Mutating an antibody Fv against Engulfment and cell motility protein 2-like

The target is Engulfment and cell motility protein 2-like: MPPPPPPPDIVKVAVEWPGANAQLLEFDQKRPLVSIIKEVCDGWSLPNPEYYTLRYADGAQLYITEQTRGDIKNGTILQLAVSPVGLG

The starting Fv, numbered sequentially along each chain, is: VH: QVQLQETGGGLVQPGGSMKISCVTSGFTFSVYKMSWVRQSPGKGLEWVAEIRNKDNSDYTYYAPSVKGRFTVSRDDSQNMVYLQMNNLRAEDTGIYYCAQQRLFSLALEYWGQGTTVTVSS VL: DIVLTQTPLTLPVSPGQRATISCRASQSLVEIGINLLNWYQQKPGQPPKLLVHAASNLASGVPARFSGSGSGTDFTLTIHPVEPEDFATYYCQQNWEYPWTFGGGTKLEIK

This is the structural model for those sequences.
């Protein structure tokens, strides 16, 4: 008997964007980061997701990377931010 | 423009089955969760079922009143949501709406016009 | 299941006046500092239309005369001034826990 598949790694976070109220976002942590950013951008009708990235809203404001997206915990507050390494 | 259109409603006897459909356009269907909501004079608005997007393994959730009798499904290649309704009861009578669930706040942002299901002997 | 109690059931008002509609939840609707309470408008023969999400955020295209407020268990939709097109039924709805539930509705009627 094969084992049951593992449950998805679904997390709930708050996402902030300047001048807007924070919004609740639910996503699978195993998704490519670009896909998560696109969902956030779609939520605020921002048409160019390649211009943006996500970072923690705490004092360190660490940027989320493909290597760290699996570390995001339920209840985390993230910020959508214009990408610091350039547009593209 | 976002469009949702439900079809397949009609008259059915108690204990019968019916499948209703929702065709969608104007948004990237595969990334959105979709819900079915019904409305009747006796119960008002009642959320019925949710199907999550492909990246969340198309996981489904049901109201207790329909769990075990209804099955929600989707076909991302055709931008379609379905609701299979079995062992129908008089209290299932109502207008069934398909709705796109907002990525933020989980609110139901866009709604179809509805299809009427009447369960009557 | 979370019960949402709307008051009043019917609200007669004249155009130009203020309308205030209440929604009370049987438990707190706060998650990560966000109030998971939405407001919808419904006119006869039409589906519901989203007005307010997360207690106080106006949906796209909703006039500024609509506002949502409140937190925790007590929420308010305010319409000021009421316009002729605003006569409709208003519903609150929660996304804190499954099953999602709606309030019973408040019918805004011309006085």
């Amino acid at each position: 008997m094969p084992p049951p598949p593992p449950p998805p790694d679904i997390v709930k976070v708050a996402v902030e964007w300047p001048g807007a109220n924070a919004q609740l976002l639910e996503f699978d942590q195993k998704r490519p980061l670009v896909s998560i950013i696109k969902e956030v951008c779609d939520g605020w009708s921002l048409p160019n997701p390649e211009y943006y990235t996500l970072r923690y809203a705490d004092g360190a404001q660490l940027y989320i990377t493909e290597q760290t997206r699996g570390d995001i915990k339920n209840g985390t507050i993230l910020q959508l931010a214009v990408s610091p390494v350039g547009l593209g | 423009q976002v469009q949702l259109q439900e079809t397949g409603g009609g008259l059915v006897q108690p204990g019968g089955s019916m499948k209703i459909s929702c065709v969608t356009s104007g948004f990237t269907f595969s990334v959105y969760k979709m819900s079915w909501v019904r409305q009747s004079p006796g119960k008002g608005l009642e959320w019925v079922a949710e199907i999550r997007n492909k990246d969340n393994s198309d996981y489904t959730y049901y109201a207790p009143s329909v769990k075990g009798r209804f099955t929600v499904s989707r076909d991302d290649s055709q931008n379609m949501v379905y609701l299979q309704m079995n062992n129908l009861r008089a209290e299932d009578t109502g207008i069934y709406y398909c709705a796109q669930q907002r990525l933020f706040s989980l609110a139901l942002e866009y709604w179809g016009q509805g299809t009427t299901v009447t369960v009557s002997s | 299941d979370i019960v949402l109690t709307q008051t009043p059931l019917t609200l007669p008002v004249s155009p130009g006046q203020r309308a205030t509609i209440s929604c009370r939840a049987s438990q707190s609707l706060v998650e990560i500092g966000i109030n998971l309470l939405n407001w919808y408008q419904q006119k006869p023969g039409q589906p519901p239309k989203l007005l307010v999400h997360a207690a106080s955020n106006l949906a796209s295209g909703v006039p500024a005369r609509f506002s949502g407020s409140g937190s925790g268990t007590d929420f308010t939709l305010t319409i000021h001034p009421v316009e002729p097109e605003d006569f409709a039924t208003y519903y609150c709805q929660q996304n804190w826990e499954y099953p999602w539930t709606f309030g019973g509705g408040t019918k805004l009627e011309i006085k």

Nothing here is measured in a lab: the structures are computed, and each effect is judged by how a prediction model scores the interface.

Round 1 makes heavy R52M in CDR-H2 and is predicted to be neutral. Heavy Arg52 forms a salt bridge with target Glu26, whereas the uncharged methionine rests against target Ile10. Heavy Lys33 also trades its bridge to that glutamate for a hydrogen bond to its backbone. New packing may offset the lost charge pairs. The start remains the best design so far.

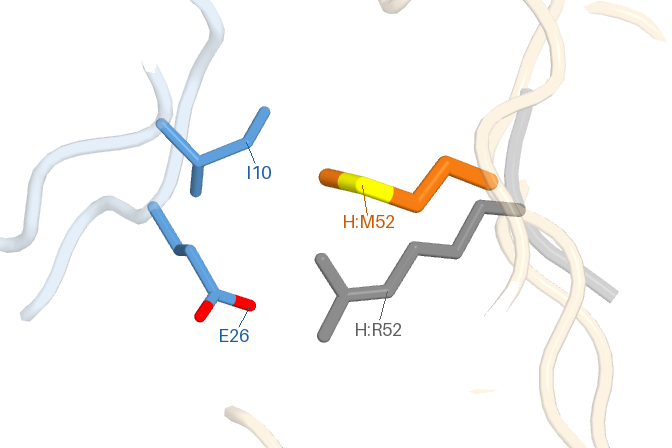
Heavy R52M beside target Ile10 and Glu26, with the old side chain gray, the new one orange and target residues blue. Dashes in these pictures mark polar contacts in a single prediction; the text goes by what most predictions agree on, which may be fewer bonds.

Round 2, heavy F104L + light I32G, scores far below the start. Heavy Phe104 in CDR-H3 normally lies against target Gln23, Leu25, Val40, Gly43 and Trp44, while light Ile32 in CDR-L1 covers target Lys12, Val13, Ala14, Leu24 and Gly75. The variant cannot be placed reliably. Shrinking both side chains probably removes too much nonpolar surface, though their shares cannot be separated.

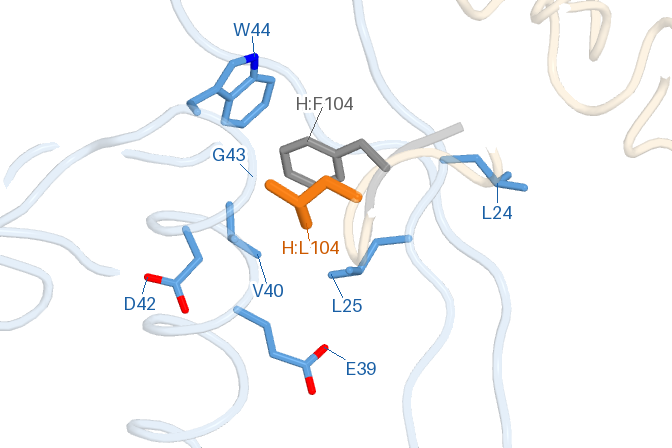
Heavy F104L, laid onto the earlier pose, near target Leu25, Val40 and Trp44.

In round 3, light I34Y makes predicted binding weaker. The original CDR-L1 isoleucine fits against target Ala14, Ala22, Gln23 and Leu24. Tyrosine is longer, flatter and polar at its tip, so it may suit that space poorly, but there is no dependable pose to confirm this.

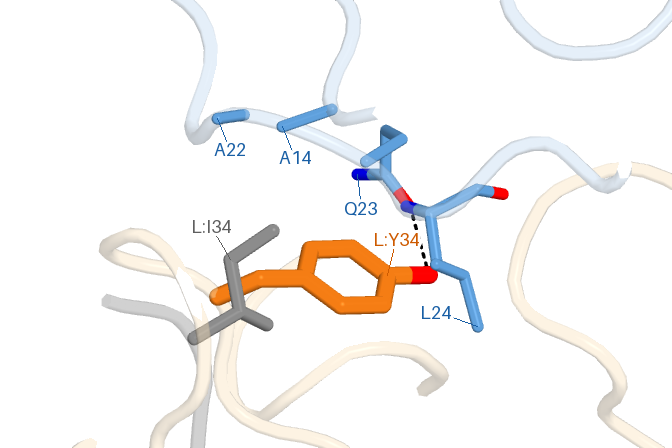
Light I34Y among target Ala14, Ala22, Gln23 and Leu24.

Round 4 tries heavy L103R in CDR-H3, and predicted affinity falls sharply. The leucine leans on target Glu39, so a positive replacement might seem a natural partner. Yet an opposite charge helps only if the side chain can reach it without crowding its neighbors. The modelled complex is too uncertain for contacts to explain the loss.

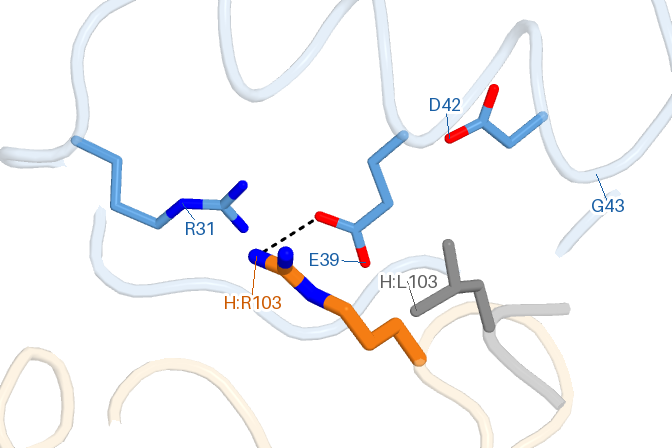
Heavy L103R with target Arg31, Glu39, Asp42 and Gly43.

Light I32K, in round 5, is predicted to be strongly deleterious. No trustworthy pose emerges. Lysine would bring a charge into the largely nonpolar patch that isoleucine covers, next to target Lys12, so both charge burial and repulsion are plausible costs.

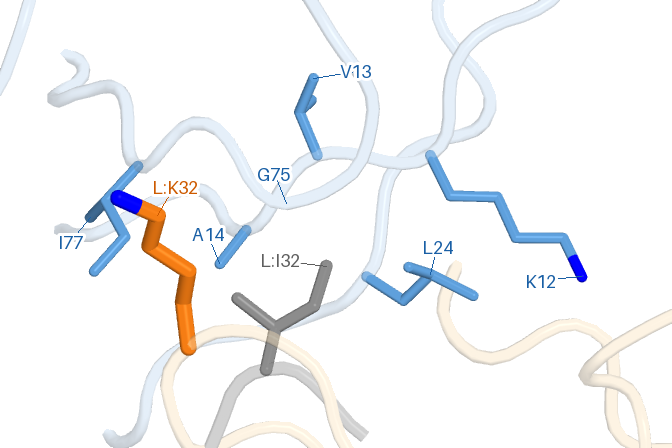
Light I32K near target Lys12, Val13, Ala14 and Leu24.

Round 6 combines heavy S105T + light L36M and scores far below the start. Both original residues meet target Leu24: heavy Ser105 in CDR-H3 through a hydrogen bond between backbones, and light Leu36 in CDR-L1 through packing. A branched threonine or a flexible methionine could disturb this arrangement, but the placement is unresolved and neither mutation is tested alone.

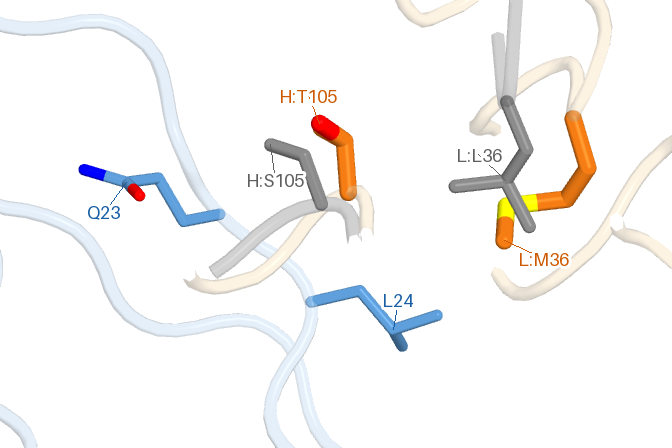
Heavy S105T + light L36M beside target Gln23 and Leu24.

In round 7, light L36I is predicted to impair binding. Isoleucine has the same composition as leucine but branches closer to the backbone. Although the pose is uncertain, the result suggests that meeting target Leu24 depends on shape as well as hydrophobicity.

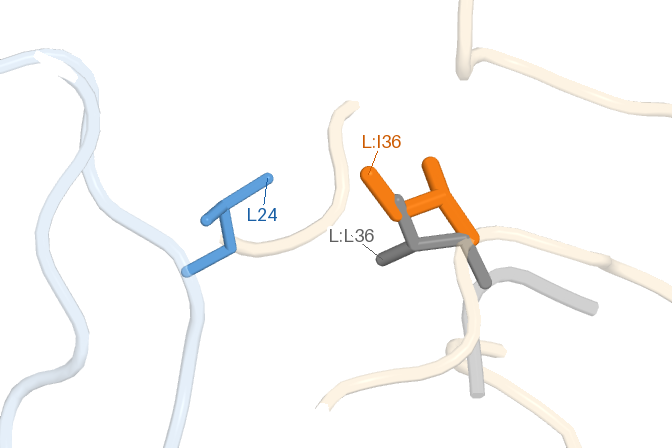
Light L36I next to target Leu24.

Round 8 brings heavy R52W + light I32E, and predicted binding is much weaker. Tryptophan cannot keep the arginine's salt bridge to target Glu26, and glutamate puts a charge where isoleucine meets target Val13 and Ala14. Either or both could be responsible, and no reliable structure distinguishes them.

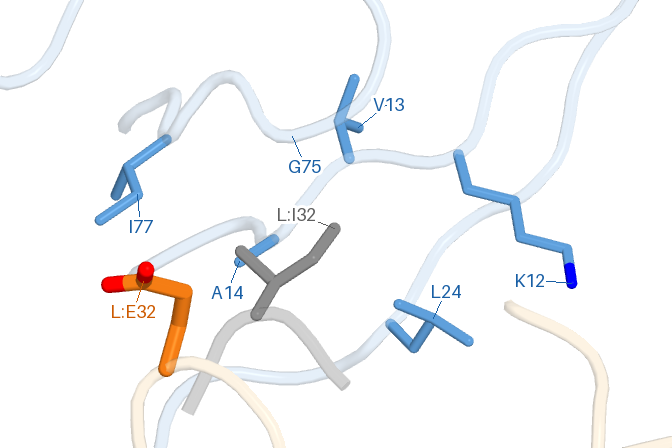
Light I32E, overlaid on the earlier pose, near target Lys12, Val13 and Ala14.

Round 9, heavy F104N, scores far below the start. The variant has no convincing placement, but a small polar amide presumably cannot replace the broad ring that spans target Leu25, Val40 and Trp44.

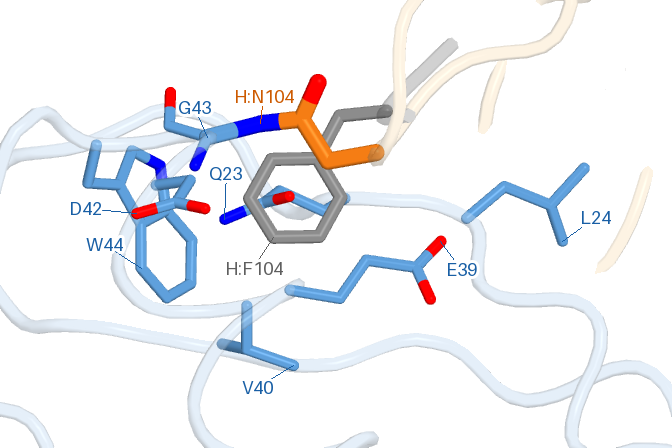
Heavy F104N with target Gln23, Val40, Gly43 and Trp44.

Round 10 pairs heavy N56Y + L103K and scores about level with the start. In CDR-H2, the tyrosine keeps asparagine's contact with target Ile10, reaches target Pro7 and hydrogen-bonds to target Glu26. The lysine forms a salt bridge with target Glu39 but also approaches the positive target Arg31. Gains and repulsion may cancel, and the pair is not kept. Positive charge alone therefore seems insufficient to explain round 4.

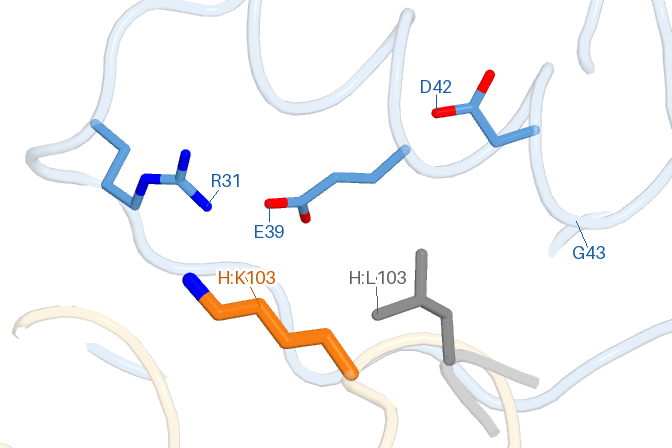
Heavy L103K near target Arg31, Glu39 and Asp42.

In round 11, heavy V31K + F104H is predicted to impair binding severely. Heavy Val31 in CDR-H1 only grazes target Glu39, whereas heavy Phe104 is extensively packed. That makes the smaller, more polar histidine the likelier cause, although a double mutation without a settled pose cannot prove it.

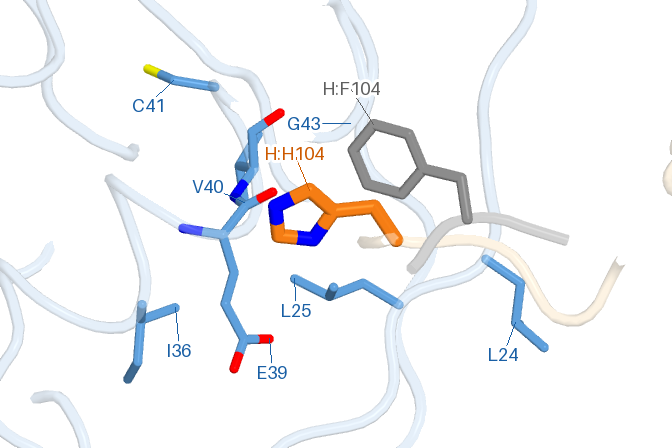
Heavy F104H, superimposed on the earlier pose, near target Leu25, Val40 and Gly43.

Round 12 makes heavy S105N, and predicted affinity rises greatly. Asparagine preserves serine's backbone hydrogen bond with target Leu24 and adds side-chain hydrogen bonds to target Gln23 and the backbone of target Leu24. An amide can both donate and accept, which probably fastens CDR-H3 to this strand. Elsewhere, heavy Tyr32 gains a hydrogen bond to target Glu39, while heavy Asp55 loses its salt bridge to target Arg31. This becomes the best design so far.

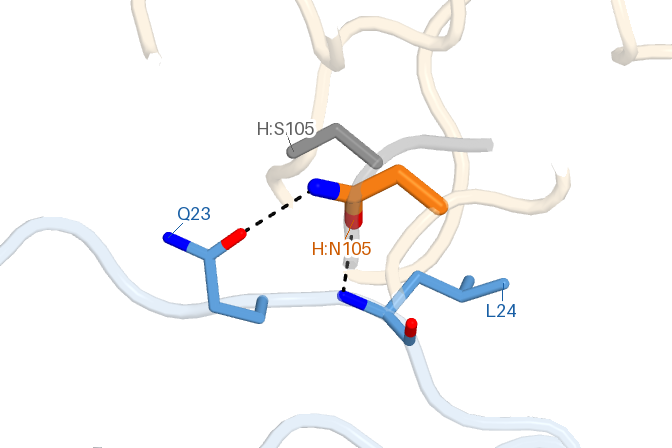
Heavy S105N beside target Gln23 and Leu24.

Round 13 adds heavy L103I + light Y98R and scores above the round 12 design. Light Tyr98 in CDR-L3 has no consistent target contact, but arginine there forms a salt bridge with target Glu26, as heavy Lys33 gives up its own. The isoleucine stays against target Glu39 while losing leucine's contact with target Leu25. The new charge pair is a plausible contributor, especially with the negative heavy Glu50 now near target Glu26, but neither mutation is isolated. Both are carried forward.

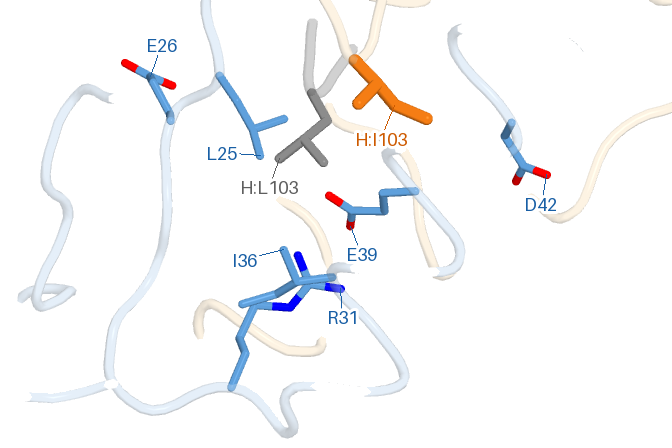
Heavy L103I with target Leu25, Glu26, Arg31 and Glu39.

Round 14 tests heavy V31K by itself on that design, and predicted binding is stronger. Where valine hardly reaches the target, lysine lies against Asp42 on the target's helix and forms a salt bridge with it. Length and charge both appear to suit this acidic surface. The result also points toward heavy F104H as the trouble in round 11, although the background differs. The lysine joins the best design so far.

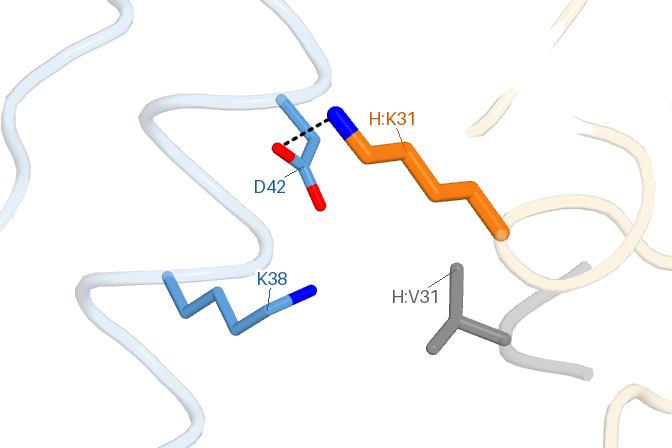
Heavy V31K near target Lys38 and Asp42.

Heavy F104T, in round 15, is predicted to be deleterious. Threonine hydrogen-bonds to target Gln23 and Trp44 but gives up the ring's packing against target Leu25, Val40, Gly43 and Trp44. Heavy Asn105 also loses its hydrogen bond to target Gln23. The new polar contacts apparently cannot pay for the lost nonpolar coverage.

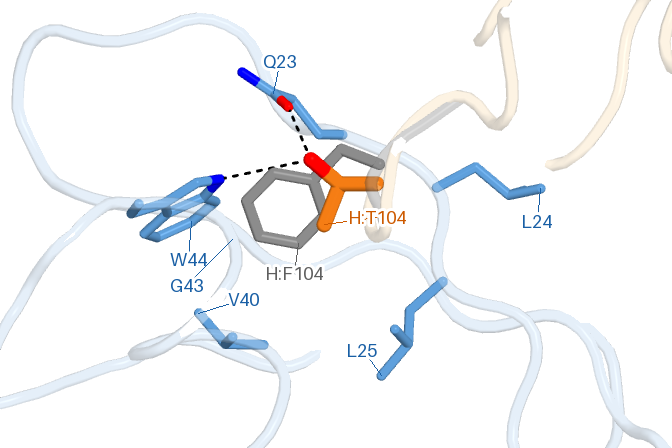
Heavy F104T among target Gln23, Leu25, Val40 and Trp44.

Round 16, heavy Y59V + F104L, scores below the best design so far. Heavy Tyr59 in CDR-H2 rests on target Pro7 and Pro8, and the shorter valine makes no lasting contact. Leucine retains most of phenylalanine's partners but misses target Val40. Both changes replace an aromatic ring with something smaller, so reduced packing is a likely cause at either site or both.

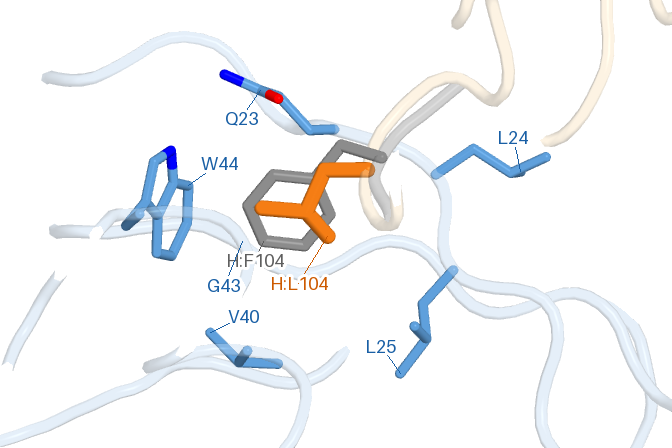
Heavy F104L with target Gln23, Leu25, Val40 and Trp44.

With heavy N105W in round 17, predicted affinity falls. Tryptophan spreads over target Ala22, Gln23 and Leu24, and it retains both the backbone pairing and a hydrogen bond to target Gln23. However, asparagine's side-chain bond to the backbone of target Leu24 disappears, and heavy Asn56 lets go of target Arg31. Well-placed hydrogen bonds seem to matter more here than added bulk.

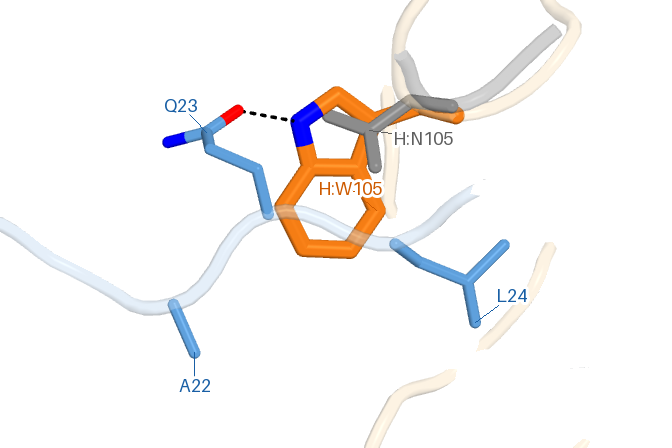
Heavy N105W beside target Ala22, Gln23 and Leu24.

Round 18 makes heavy N56S + L106S, and predicted binding is essentially unchanged. Heavy Asn56 hydrogen-bonds to target Arg31, and heavy Leu106 in CDR-H3 contacts target Leu24 and Glu26, while the serines only brush the target. A new backbone hydrogen bond between heavy Ser57 and target Asp28 may compensate in part, but the contacts do not fully explain the tolerance. Neither mutation is kept.

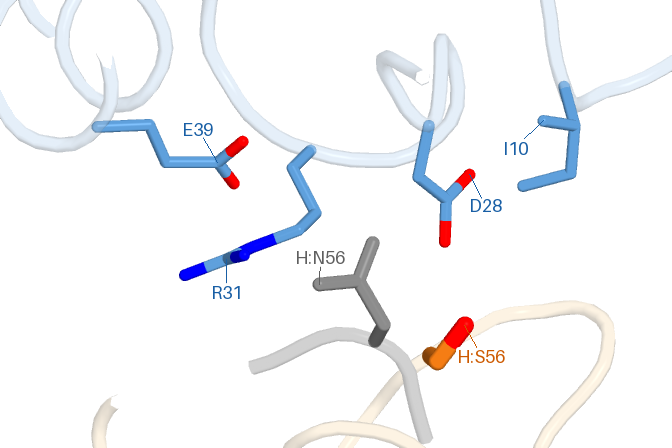
Heavy N56S near target Ile10, Asp28 and Arg31.

The best design overall is that of round 14, which carries heavy V31K + L103I + S105N and light Y98R. It scores far above the start, and its interface is modelled with confidence.

Its sequence is: VH: QVQLQETGGGLVQPGGSMKISCVTSGFTFSKYKMSWVRQSPGKGLEWVAEIRNKDNSDYTYYAPSVKGRFTVSRDDSQNMVYLQMNNLRAEDTGIYYCAQQRIFNLALEYWGQGTTVTVSS VL: DIVLTQTPLTLPVSPGQRATISCRASQSLVEIGINLLNWYQQKPGQPPKLLVHAASNLASGVPARFSGSGSGTDFTLTIHPVEPEDFATYYCQQNWERPWTFGGGTKLEIK

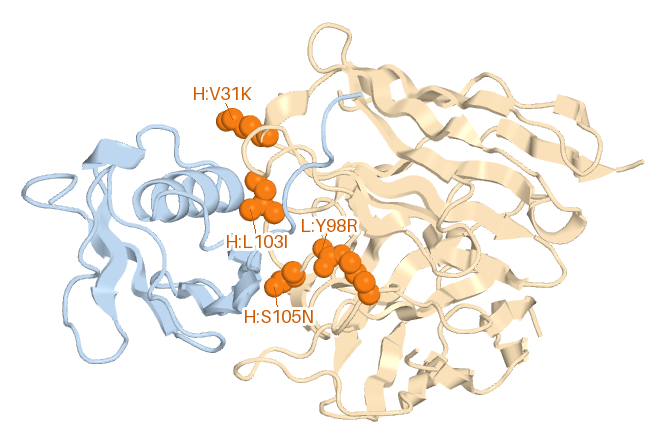
The whole final complex, with the target pale blue, the binder pale orange and side chains that differ from the start as orange spheres.

Against this target, the predictions favor a binder built around closely fitted nonpolar contacts. Heavy position 104 does best as phenylalanine, spanning target Leu25, Val40 and Trp44, and every variant with a smaller or more polar residue there scores lower. Light Ile32, Ile34 and Leu36 cover the patch around target Ala14 and Leu24. In that light-chain trio, the predictions argue against charge at 32, tyrosine at 34 and even a shifted branch at 36.

Around this core, they favor polar side chains with specific partners. The clearest is asparagine at heavy 105, bonding to target Gln23 and the Leu24 backbone, where serine and bulky tryptophan both do less well. Lysine at heavy 31 pairs with target Asp42, and arginine at light 98, favored together with isoleucine at heavy 103, pairs with target Glu26. Heavy positions 52, 56 and 106 appear to tolerate some change. A nearby acid is not reason enough to add a positive charge, however, and the predictions advise against arginine at heavy 103.